The binder, a 65-residue minibinder, covers a surface of a bacterial VapC family toxin made up of an exposed strand edge, the helices beside it and the adjoining loops. The target is the toxin component of a type II toxin-antitoxin system. All structures and binding changes described here come from computation, and none is an experimental observation.

Target sequence: MFAEVITYAELVEITESALQLRQAYIDYGVVTQKSMLDGLHVALASVAGCTMIVSWNFKHIVHFQKIPLYRAINVIKGYSQLDIYSPLEVINYEG

Starting binder sequence: MKKFLKLVAKHLDTDEMIAQVRDRGETVDLIVFFKGRYEYAILPEDATEKEIGEALEKLKEKLQQ

Predicted structure:
Amino acid sequence: MFAEVITYAELVEITESALQLRQAYIDYGVVTQKSMLDGLHVALASVAGCTMIVSWNFKHIVHFQKIPLYRAINVIKGYSQLDIYSPLEVINYEG
Amino acid sequence: MKKFLKLVAKHLDTDEMIAQVRDRGETVDLIVFFKGRYEYAILPEDATEKEIGEALEKLKEKLQQ
């Protein structure tokens, strides 16, 4: 049985697309100098087709006003839905 | 998928750790970022909670080296 491994080429493509998506977040004003790395994490997850981000970072990632904006920009740029939750929301979810 | 998310949530120690979960169907990718570095694990979708927890602890050990 072979384990699948992400190739270097796939990693490079994901990174370049994520930088472009983060630039859109910057252009729309969701990401600023204070949140450049946090914006990249959201962009990486979006481009990679992740189902969910889980983080305690309430300031810049699990942020009430930013989450709907990230999701709207993702739709505009053609990326899938991405859920963004804190560990508390995930652990206490019953459904 | 629920067990993967539950174990990820339980294993995030600080606000400097960010987890991303990707469901590929037969496998699930777990990616953890810490201070600009990342590690990942690819697990079968039917992995046990023990196996998921062990994989997550190994990722965290690598990130802290």

In the starting complex, the binder's first strand pairs with the target strand through backbone hydrogen bonds, from Ala19 to target Val54 and from Val21 to target Thr51 and Met52. The binder's first helix lies across target Met52, Val54, Pro87, Val90 and Ile91, and the following loop reaches target Trp56. Phe33, on the binder's second strand, meets target His41 and Leu44. Each trial makes one edit to the binder and is compared with the reference, the best design up to that point.

## Trial 1: Arg22 to Val

Changing Arg22 to Val makes predicted binding much weaker. In the binder's first strand, Arg22 hydrogen-bonds to the backbone of target Ala48 and rests against target Gly49 and Cys50. With valine, the model cannot place the binder reliably. A short nonpolar side chain cannot make that hydrogen bond, which may account for the loss. The starting design remains the reference.

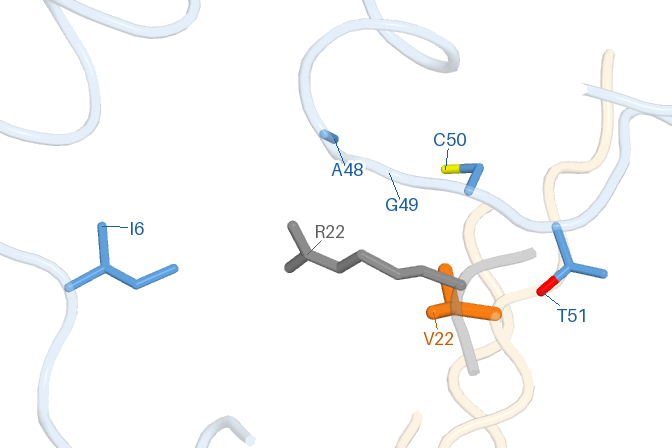
Arg22 to Val near target Ala48, Gly49 and Cys50, with the old side chain in gray, the new one in orange and target residues in blue. Each close-up shows one of several predicted models, with close polar atoms joined by dashes; the text follows the consensus of the predictions, so the two can differ.

## Trial 2: Gln20 to Phe

With Gln20 edited to Phe, predicted affinity increases greatly. The glutamine, also in the first strand, touches target Ala45 and hydrogen-bonds to the backbone of target His41. Phenylalanine gives up that bond and fits against target His41, Ala45 and Ile53. The site is largely nonpolar, so burying an aromatic ring probably outweighs the lost polar contact. This variant becomes the reference.

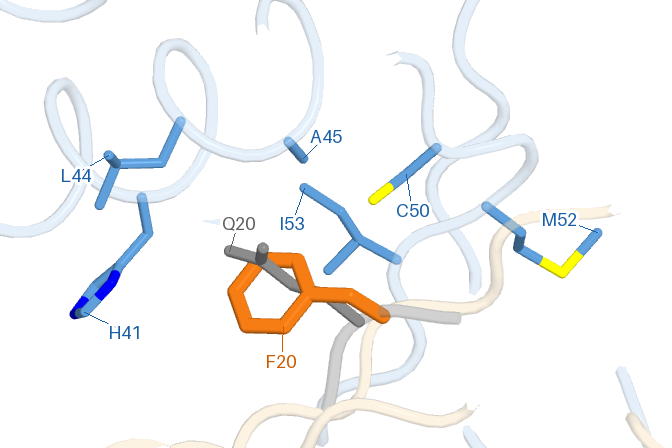
Gln20 to Phe among target His41, Leu44, Ala45, Cys50, Met52 and Ile53.

## Trial 3: Ile18 to Arg

Ile18 to Arg is computed to be highly unfavorable. Near the start of the first strand, the isoleucine sits against target His41 and Ile61, whereas the arginine variant has no dependable bound arrangement. A long, charged side chain is likely a poor substitute in this hydrophobic contact. Ile18 is retained.

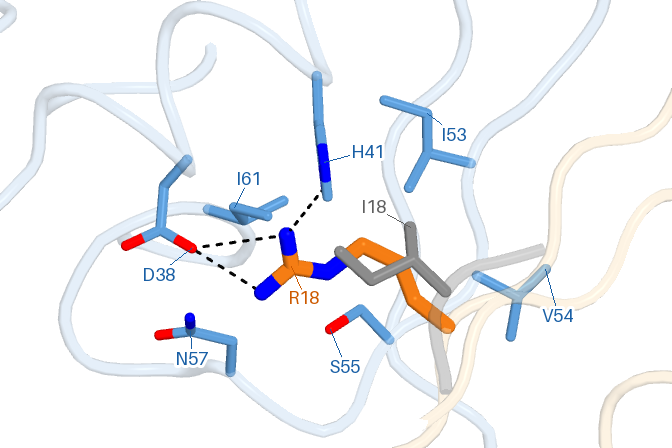
Ile18 to Arg beside target Asp38, His41, Ser55 and Ile61.

## Trial 4: Leu12 to Ser

After the edit of Leu12 to Ser, the design is far less likely to bind, by the model. Leu12, in the loop after the binder's first helix, contacts target Val54 and Pro87 and forms a backbone hydrogen bond to target Trp56. Serine preserves the bond but loses both nonpolar contacts, suggesting that the backbone bond needs support from a bulky hydrophobic side chain. The edit is discarded.

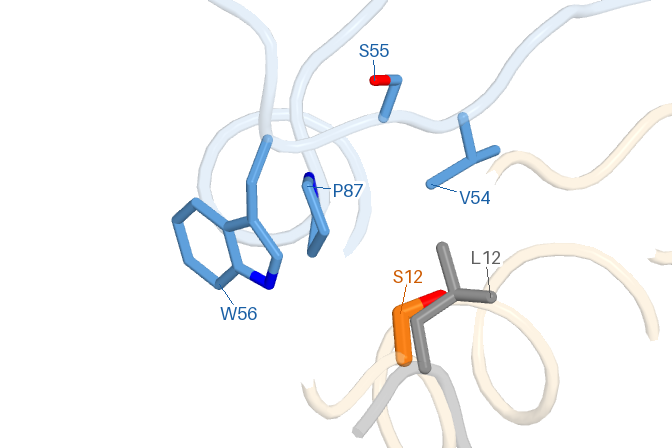
Leu12 to Ser next to target Val54, Ser55, Trp56 and Pro87.

## Trial 5: Tyr38 to Gln

Tyr38 to Gln is predicted to be beneficial. From the binder's third strand, the tyrosine hydrogen-bonds to target His41. Glutamine instead lies against target Leu11 and Val12 and hydrogen-bonds to the Val12 backbone. Binder Phe20 and Ile31 also gain contact with target Val12, and binder Tyr40 with target Glu10. The slimmer side chain may let this target loop settle against the binder's sheet. The new reference carries Phe20 and Gln38.

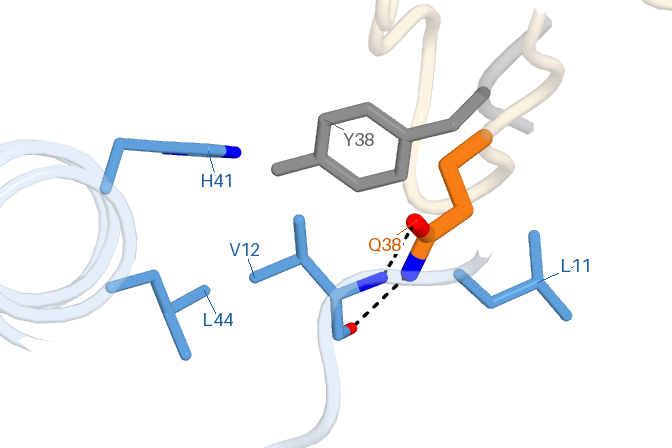
Tyr38 to Gln with target Leu11, Val12, His41 and Leu44.

## Trial 6: Phe20 to Pro

Predicted affinity decreases sharply when Phe20 is changed to Pro. In the reference, the ring fills a pocket of target Val12, His41, Leu44, Ala45, Cys50 and Ile53, of which proline reaches only Ala45 and Cys50. The backbone hydrogen bond from binder Asp23 to target Thr51 also disappears. Proline probably both underfills the pocket and distorts the strand, and new contacts elsewhere do not compensate. Phe20 stays.

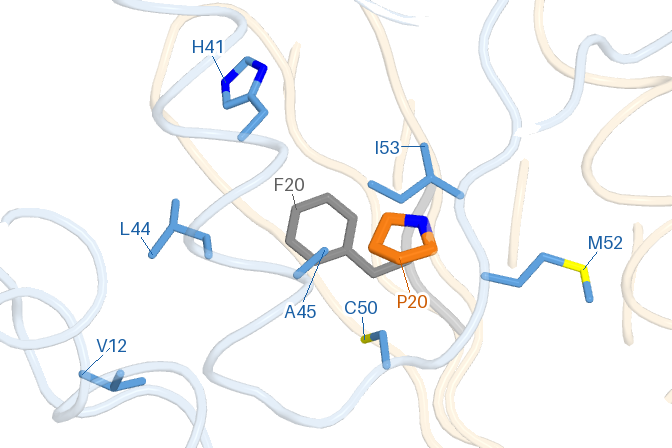
Phe20 to Pro among target Val12, His41, Leu44, Ala45, Cys50 and Ile53.

## Trial 7: Ala9 to Asn

Editing Ala9 to Asn gives much weaker predicted binding. The alanine, on the binder's first helix, nestles against target Pro87, Val90 and Ile91. Asparagine loses the Ile91 contact, and binder Leu12 parts from target Pro87. A larger, polar group appears ill suited to this tight nonpolar spot. The reference is unchanged.

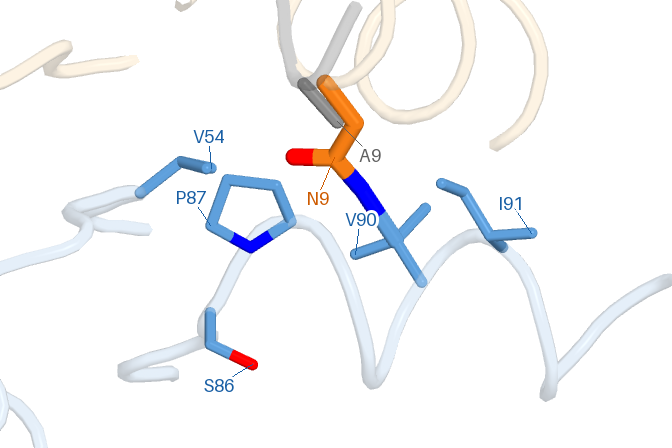
Ala9 to Asn facing target Pro87, Val90 and Ile91.

## Trial 8: Lys6 to Val

Lys6 to Val is predicted to be strongly deleterious. The lysine, on the first helix, only grazes target Val90, yet the valine variant cannot be positioned with confidence. So light a contact does not explain the result. One possibility is that valine, which branches close to the backbone, destabilizes the helix. Lys6 is kept.

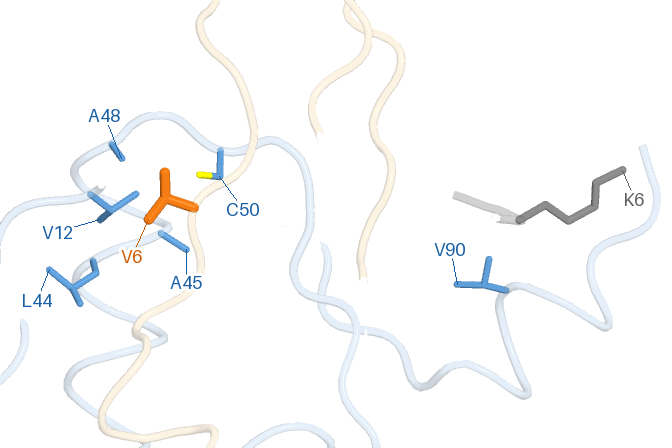
Lys6 to Val, with the variant overlaid on the earlier design's pose and target residues including Val90 drawn.

## Trial 9: Pro44 to Leu

Pro44 to Leu leaves the design much less likely to bind, by the model. Neither residue at this third-strand position is in lasting contact with the target, but the binder moves on the surface. Binder Val8, Ile18 and Phe20 lose their contacts with target Val54, Ile61 and Val12, respectively, while others form, such as binder Ala41 with target Ala9. The proline may act indirectly by shaping the binder's fold. The edit is not carried forward.

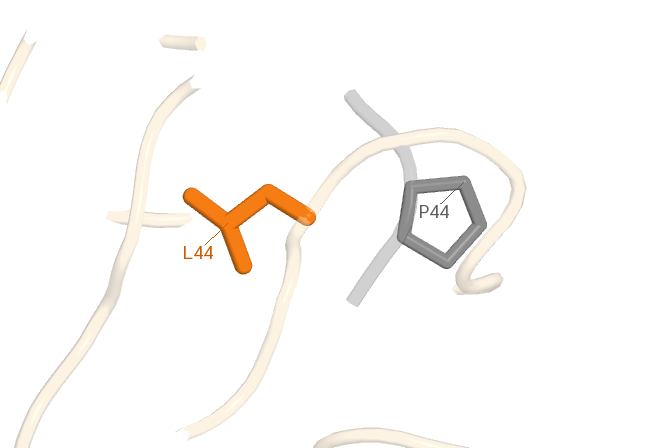
Pro44 to Leu, with the old binder overlaid on the new pose and no target residue near enough to draw.

## Trial 10: Leu12 to Ile

Predicted binding is essentially unchanged by Leu12 to Ile. Isoleucine keeps the backbone hydrogen bond to target Trp56 and the contact with target Pro87, though not the one with target Val54. Set beside the serine result, this suggests that hydrophobic bulk matters more here than exact shape. The reference keeps leucine.

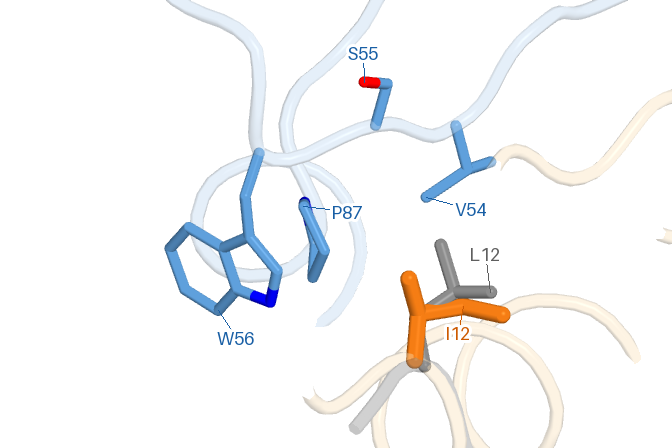
Leu12 to Ile next to target Val54, Ser55, Trp56 and Pro87.

## Trial 11: Ala9 to Val

Ala9 to Val is computed to be unfavorable. Like alanine, valine touches target Pro87, Val90 and Ile91, but binder Val8 loses target Val54 and binder Leu12 again loses target Pro87. The extra bulk may nudge the helix away from the surface. The penalty is smaller than with asparagine, consistent with a site that prefers a side chain both small and nonpolar. Ala9 remains.

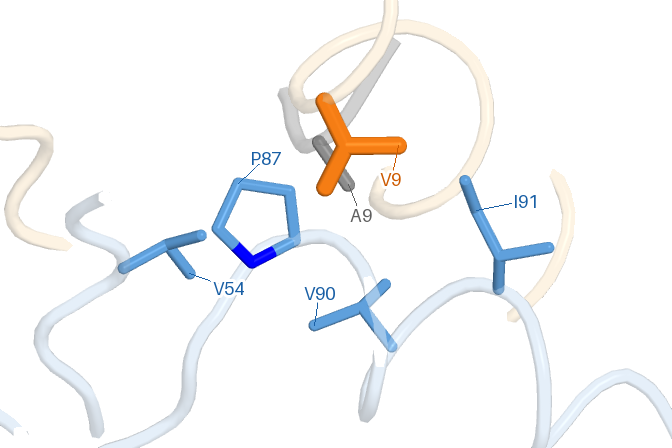
Ala9 to Val facing target Val54, Pro87, Val90 and Ile91.

## Trial 12: Arg22 to Glu

With Arg22 changed to Glu, predicted affinity decreases steeply. No reliable complex is obtained to replace the one in which arginine meets target Ala48, Gly49 and Cys50. Target Ala48 ends a helix, where exposed carbonyl oxygens suit a positively charged hydrogen-bond donor. Neither glutamate nor valine offers one, which could explain both results. Arg22 is retained.

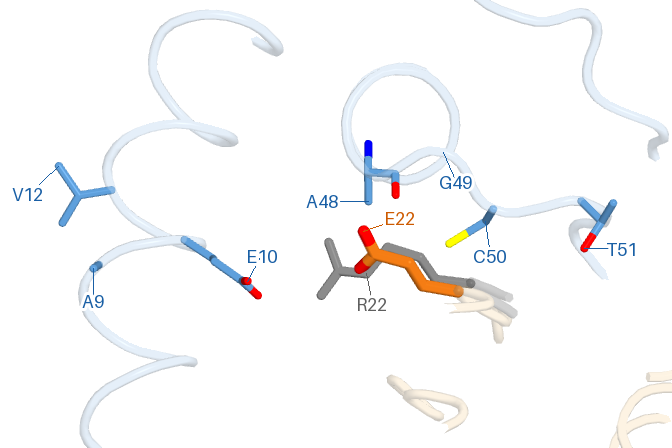
Arg22 to Glu near target Glu10, Ala48, Gly49, Cys50 and Thr51.

## Trial 13: Leu43 to Ile

Leu43 to Ile is predicted to be neutral. Neither side chain at this third-strand position holds a contact with the target. Elsewhere, binder Lys6 gains target Ile91, binder Val8 loses target Val54, and a backbone hydrogen bond to target Thr51 is gained at binder Val21 and lost at Asp23. These small changes seem to balance, and the reference stands.

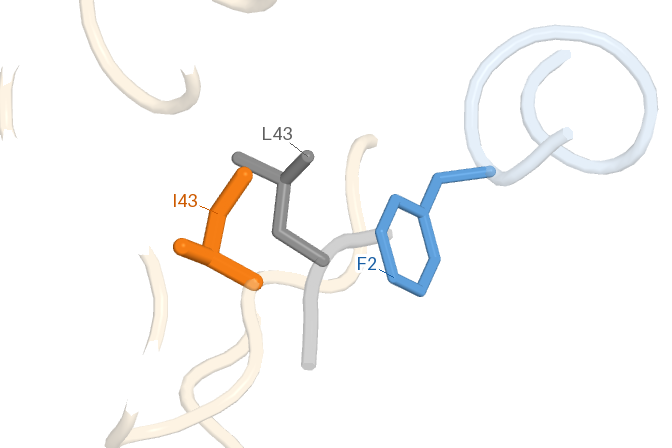
Leu43 to Ile, with target Phe2 nearby.

## Trial 14: Arg24 to Leu

Changing Arg24 to Leu leaves predicted affinity about the same. The position lies in the loop after the binder's first strand, and neither residue engages the target consistently. Leucine apparently finds no nonpolar partner to exploit, and only minor contacts change elsewhere. The edit is not adopted.

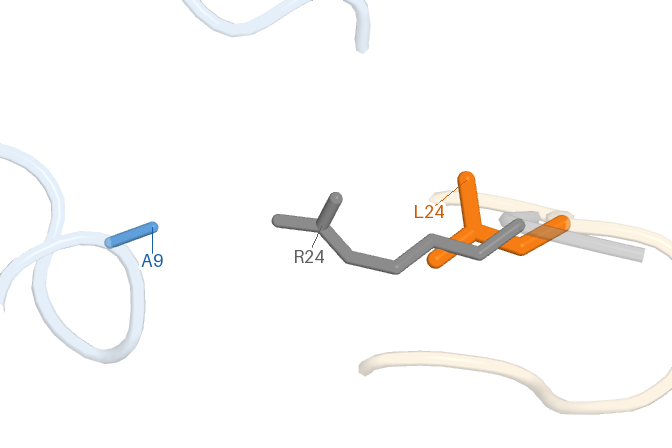
Arg24 to Leu, with target Ala9 nearby.

## Trial 15: Lys2 to Tyr

The Lys2 to Tyr variant is about as likely to bind as the reference, by the model. At the start of the first helix, lysine has no persistent partner, whereas tyrosine lies against target Val90 and Tyr93 and hydrogen-bonds to the Val90 backbone. These added contacts bring no clear gain, perhaps because they sit at the exposed rim of the interface. Lys2 stays.

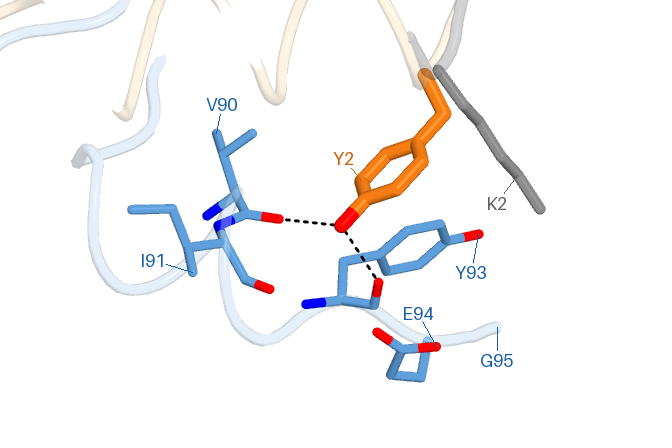
Lys2 to Tyr beside target Val90, Ile91, Tyr93 and Glu94.

## Trial 16: Lys6 to Ile

Lys6 to Ile is computed to be very unfavorable. As with valine, the model finds no trustworthy placement, and lysine's faint contact with target Val90 does not account for this. Both substitutes are branched near the backbone and both remove a positive charge, so the trials cannot separate an effect on the helix from an electrostatic one. The reference keeps Lys6.

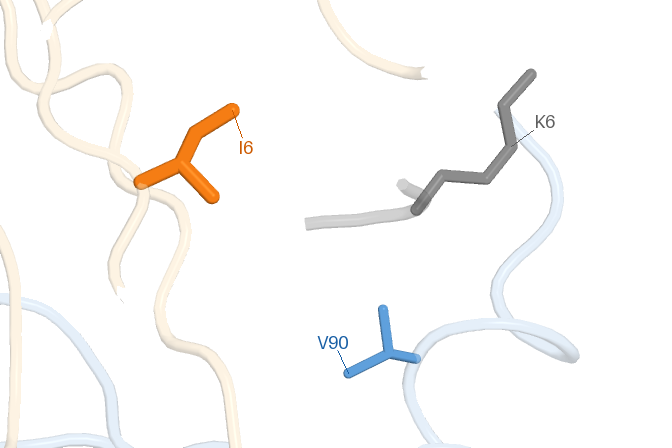
Lys6 to Ile near target Val90, with the variant overlaid on the earlier design's pose.

## Trial 17: Val21 to Asn

Predicted binding is far weaker after Val21 is edited to Asn. Valine pairs backbone to backbone with target Thr51 and Met52. Asparagine instead hydrogen-bonds to the backbone of target Gly49 and touches target Gly49 and Cys50. The binder is displaced, with Asp15 leaving target Trp56 and Ile18 leaving target His41. Asparagine favors strands less than valine does and probably undermines the pairing. The edit is dropped.

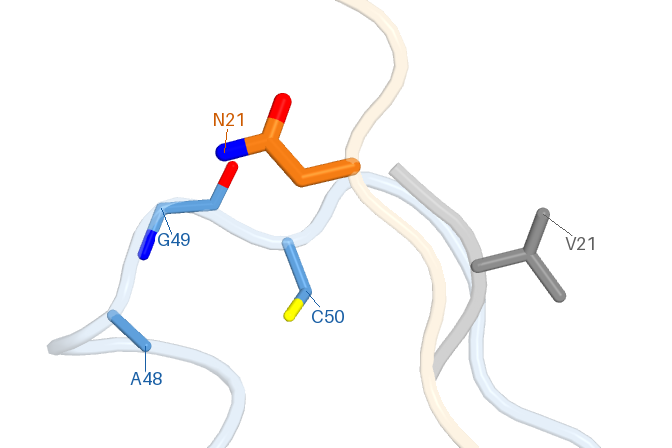
Val21 to Asn near target Ala48, Gly49 and Cys50, with the old binder overlaid on the new pose.

## Trial 18: Arg24 to Gln

Arg24 to Gln increases predicted affinity. Glutamine, like arginine, makes no sustained contact with the target. Instead, binder Asp29 and Ile31 gain contact with target Leu11, Gln38 trades target Leu11 for Glu10, and Ile42 loses target Glu10. The benefit may come from this resettling of the target loop, but the contacts give no direct explanation. Removing the charge seems insufficient, since leucine is predicted to be neutral here. This variant becomes the reference.

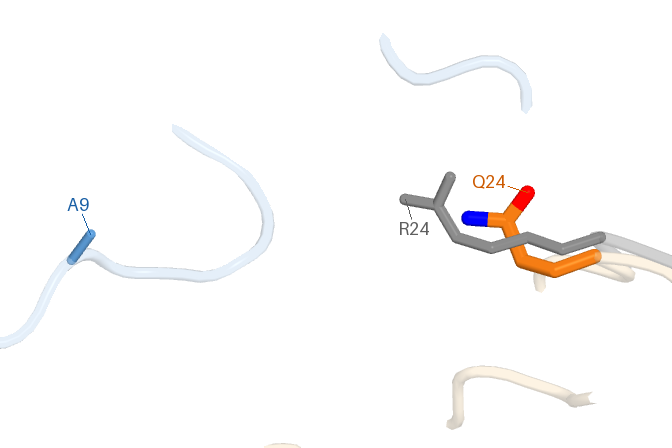
Arg24 to Gln, with target Ala9 nearby.

## The final design

The best design overall combines Gln20 to Phe, Tyr38 to Gln and Arg24 to Gln. Its predicted binding is much stronger than that of the starting design, and its interface is modelled with confidence.

Final binder sequence: MKKFLKLVAKHLDTDEMIAFVRDQGETVDLIVFFKGRQEYAILPEDATEKEIGEALEKLKEKLQQ

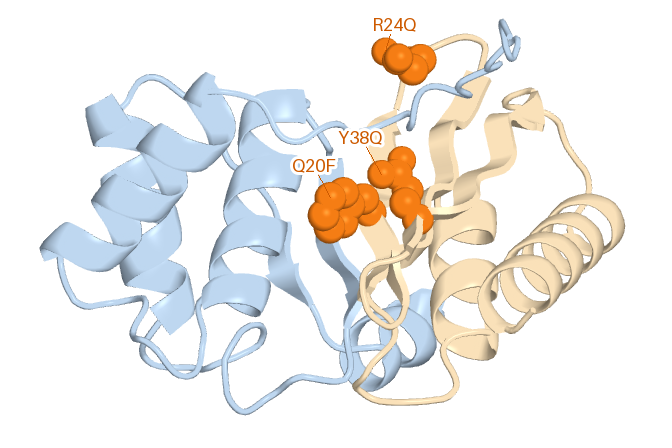
The whole final complex, with the target in pale blue, the binder in pale orange and the side chains that differ from the start as orange spheres.

## What the predictions favor

The predictions favor a binder strand paired with the target's Thr51 to Val54 segment, with strand-forming valine at binder position 21. The largest computed gain comes from phenylalanine at position 20, filling the pocket of target Val12, His41, Leu44, Ala45, Cys50 and Ile53. On either side, the model prefers hydrophobic Ile18 against target His41 and Ile61, and Arg22 donating a hydrogen bond to the target Ala48 backbone.

Against target Pro87, Val90 and Ile91, binder position 9 is best left as small as alanine, while position 12 takes leucine or isoleucine beside target Pro87. Lysine is favored at position 6, and in the final model it forms a salt bridge with target Glu94. Glutamine is favored at position 38, where it hydrogen-bonds to the backbone of target Leu11 and Val12, and at position 24 for less evident reasons.

The predictions argue against polar or charged side chains at binder positions 9, 12 and 18, proline or asparagine at the tested sites in the paired strand, valine or glutamate at 22, and valine or isoleucine at 6. They also favor keeping Pro44, even though it lies away from the target.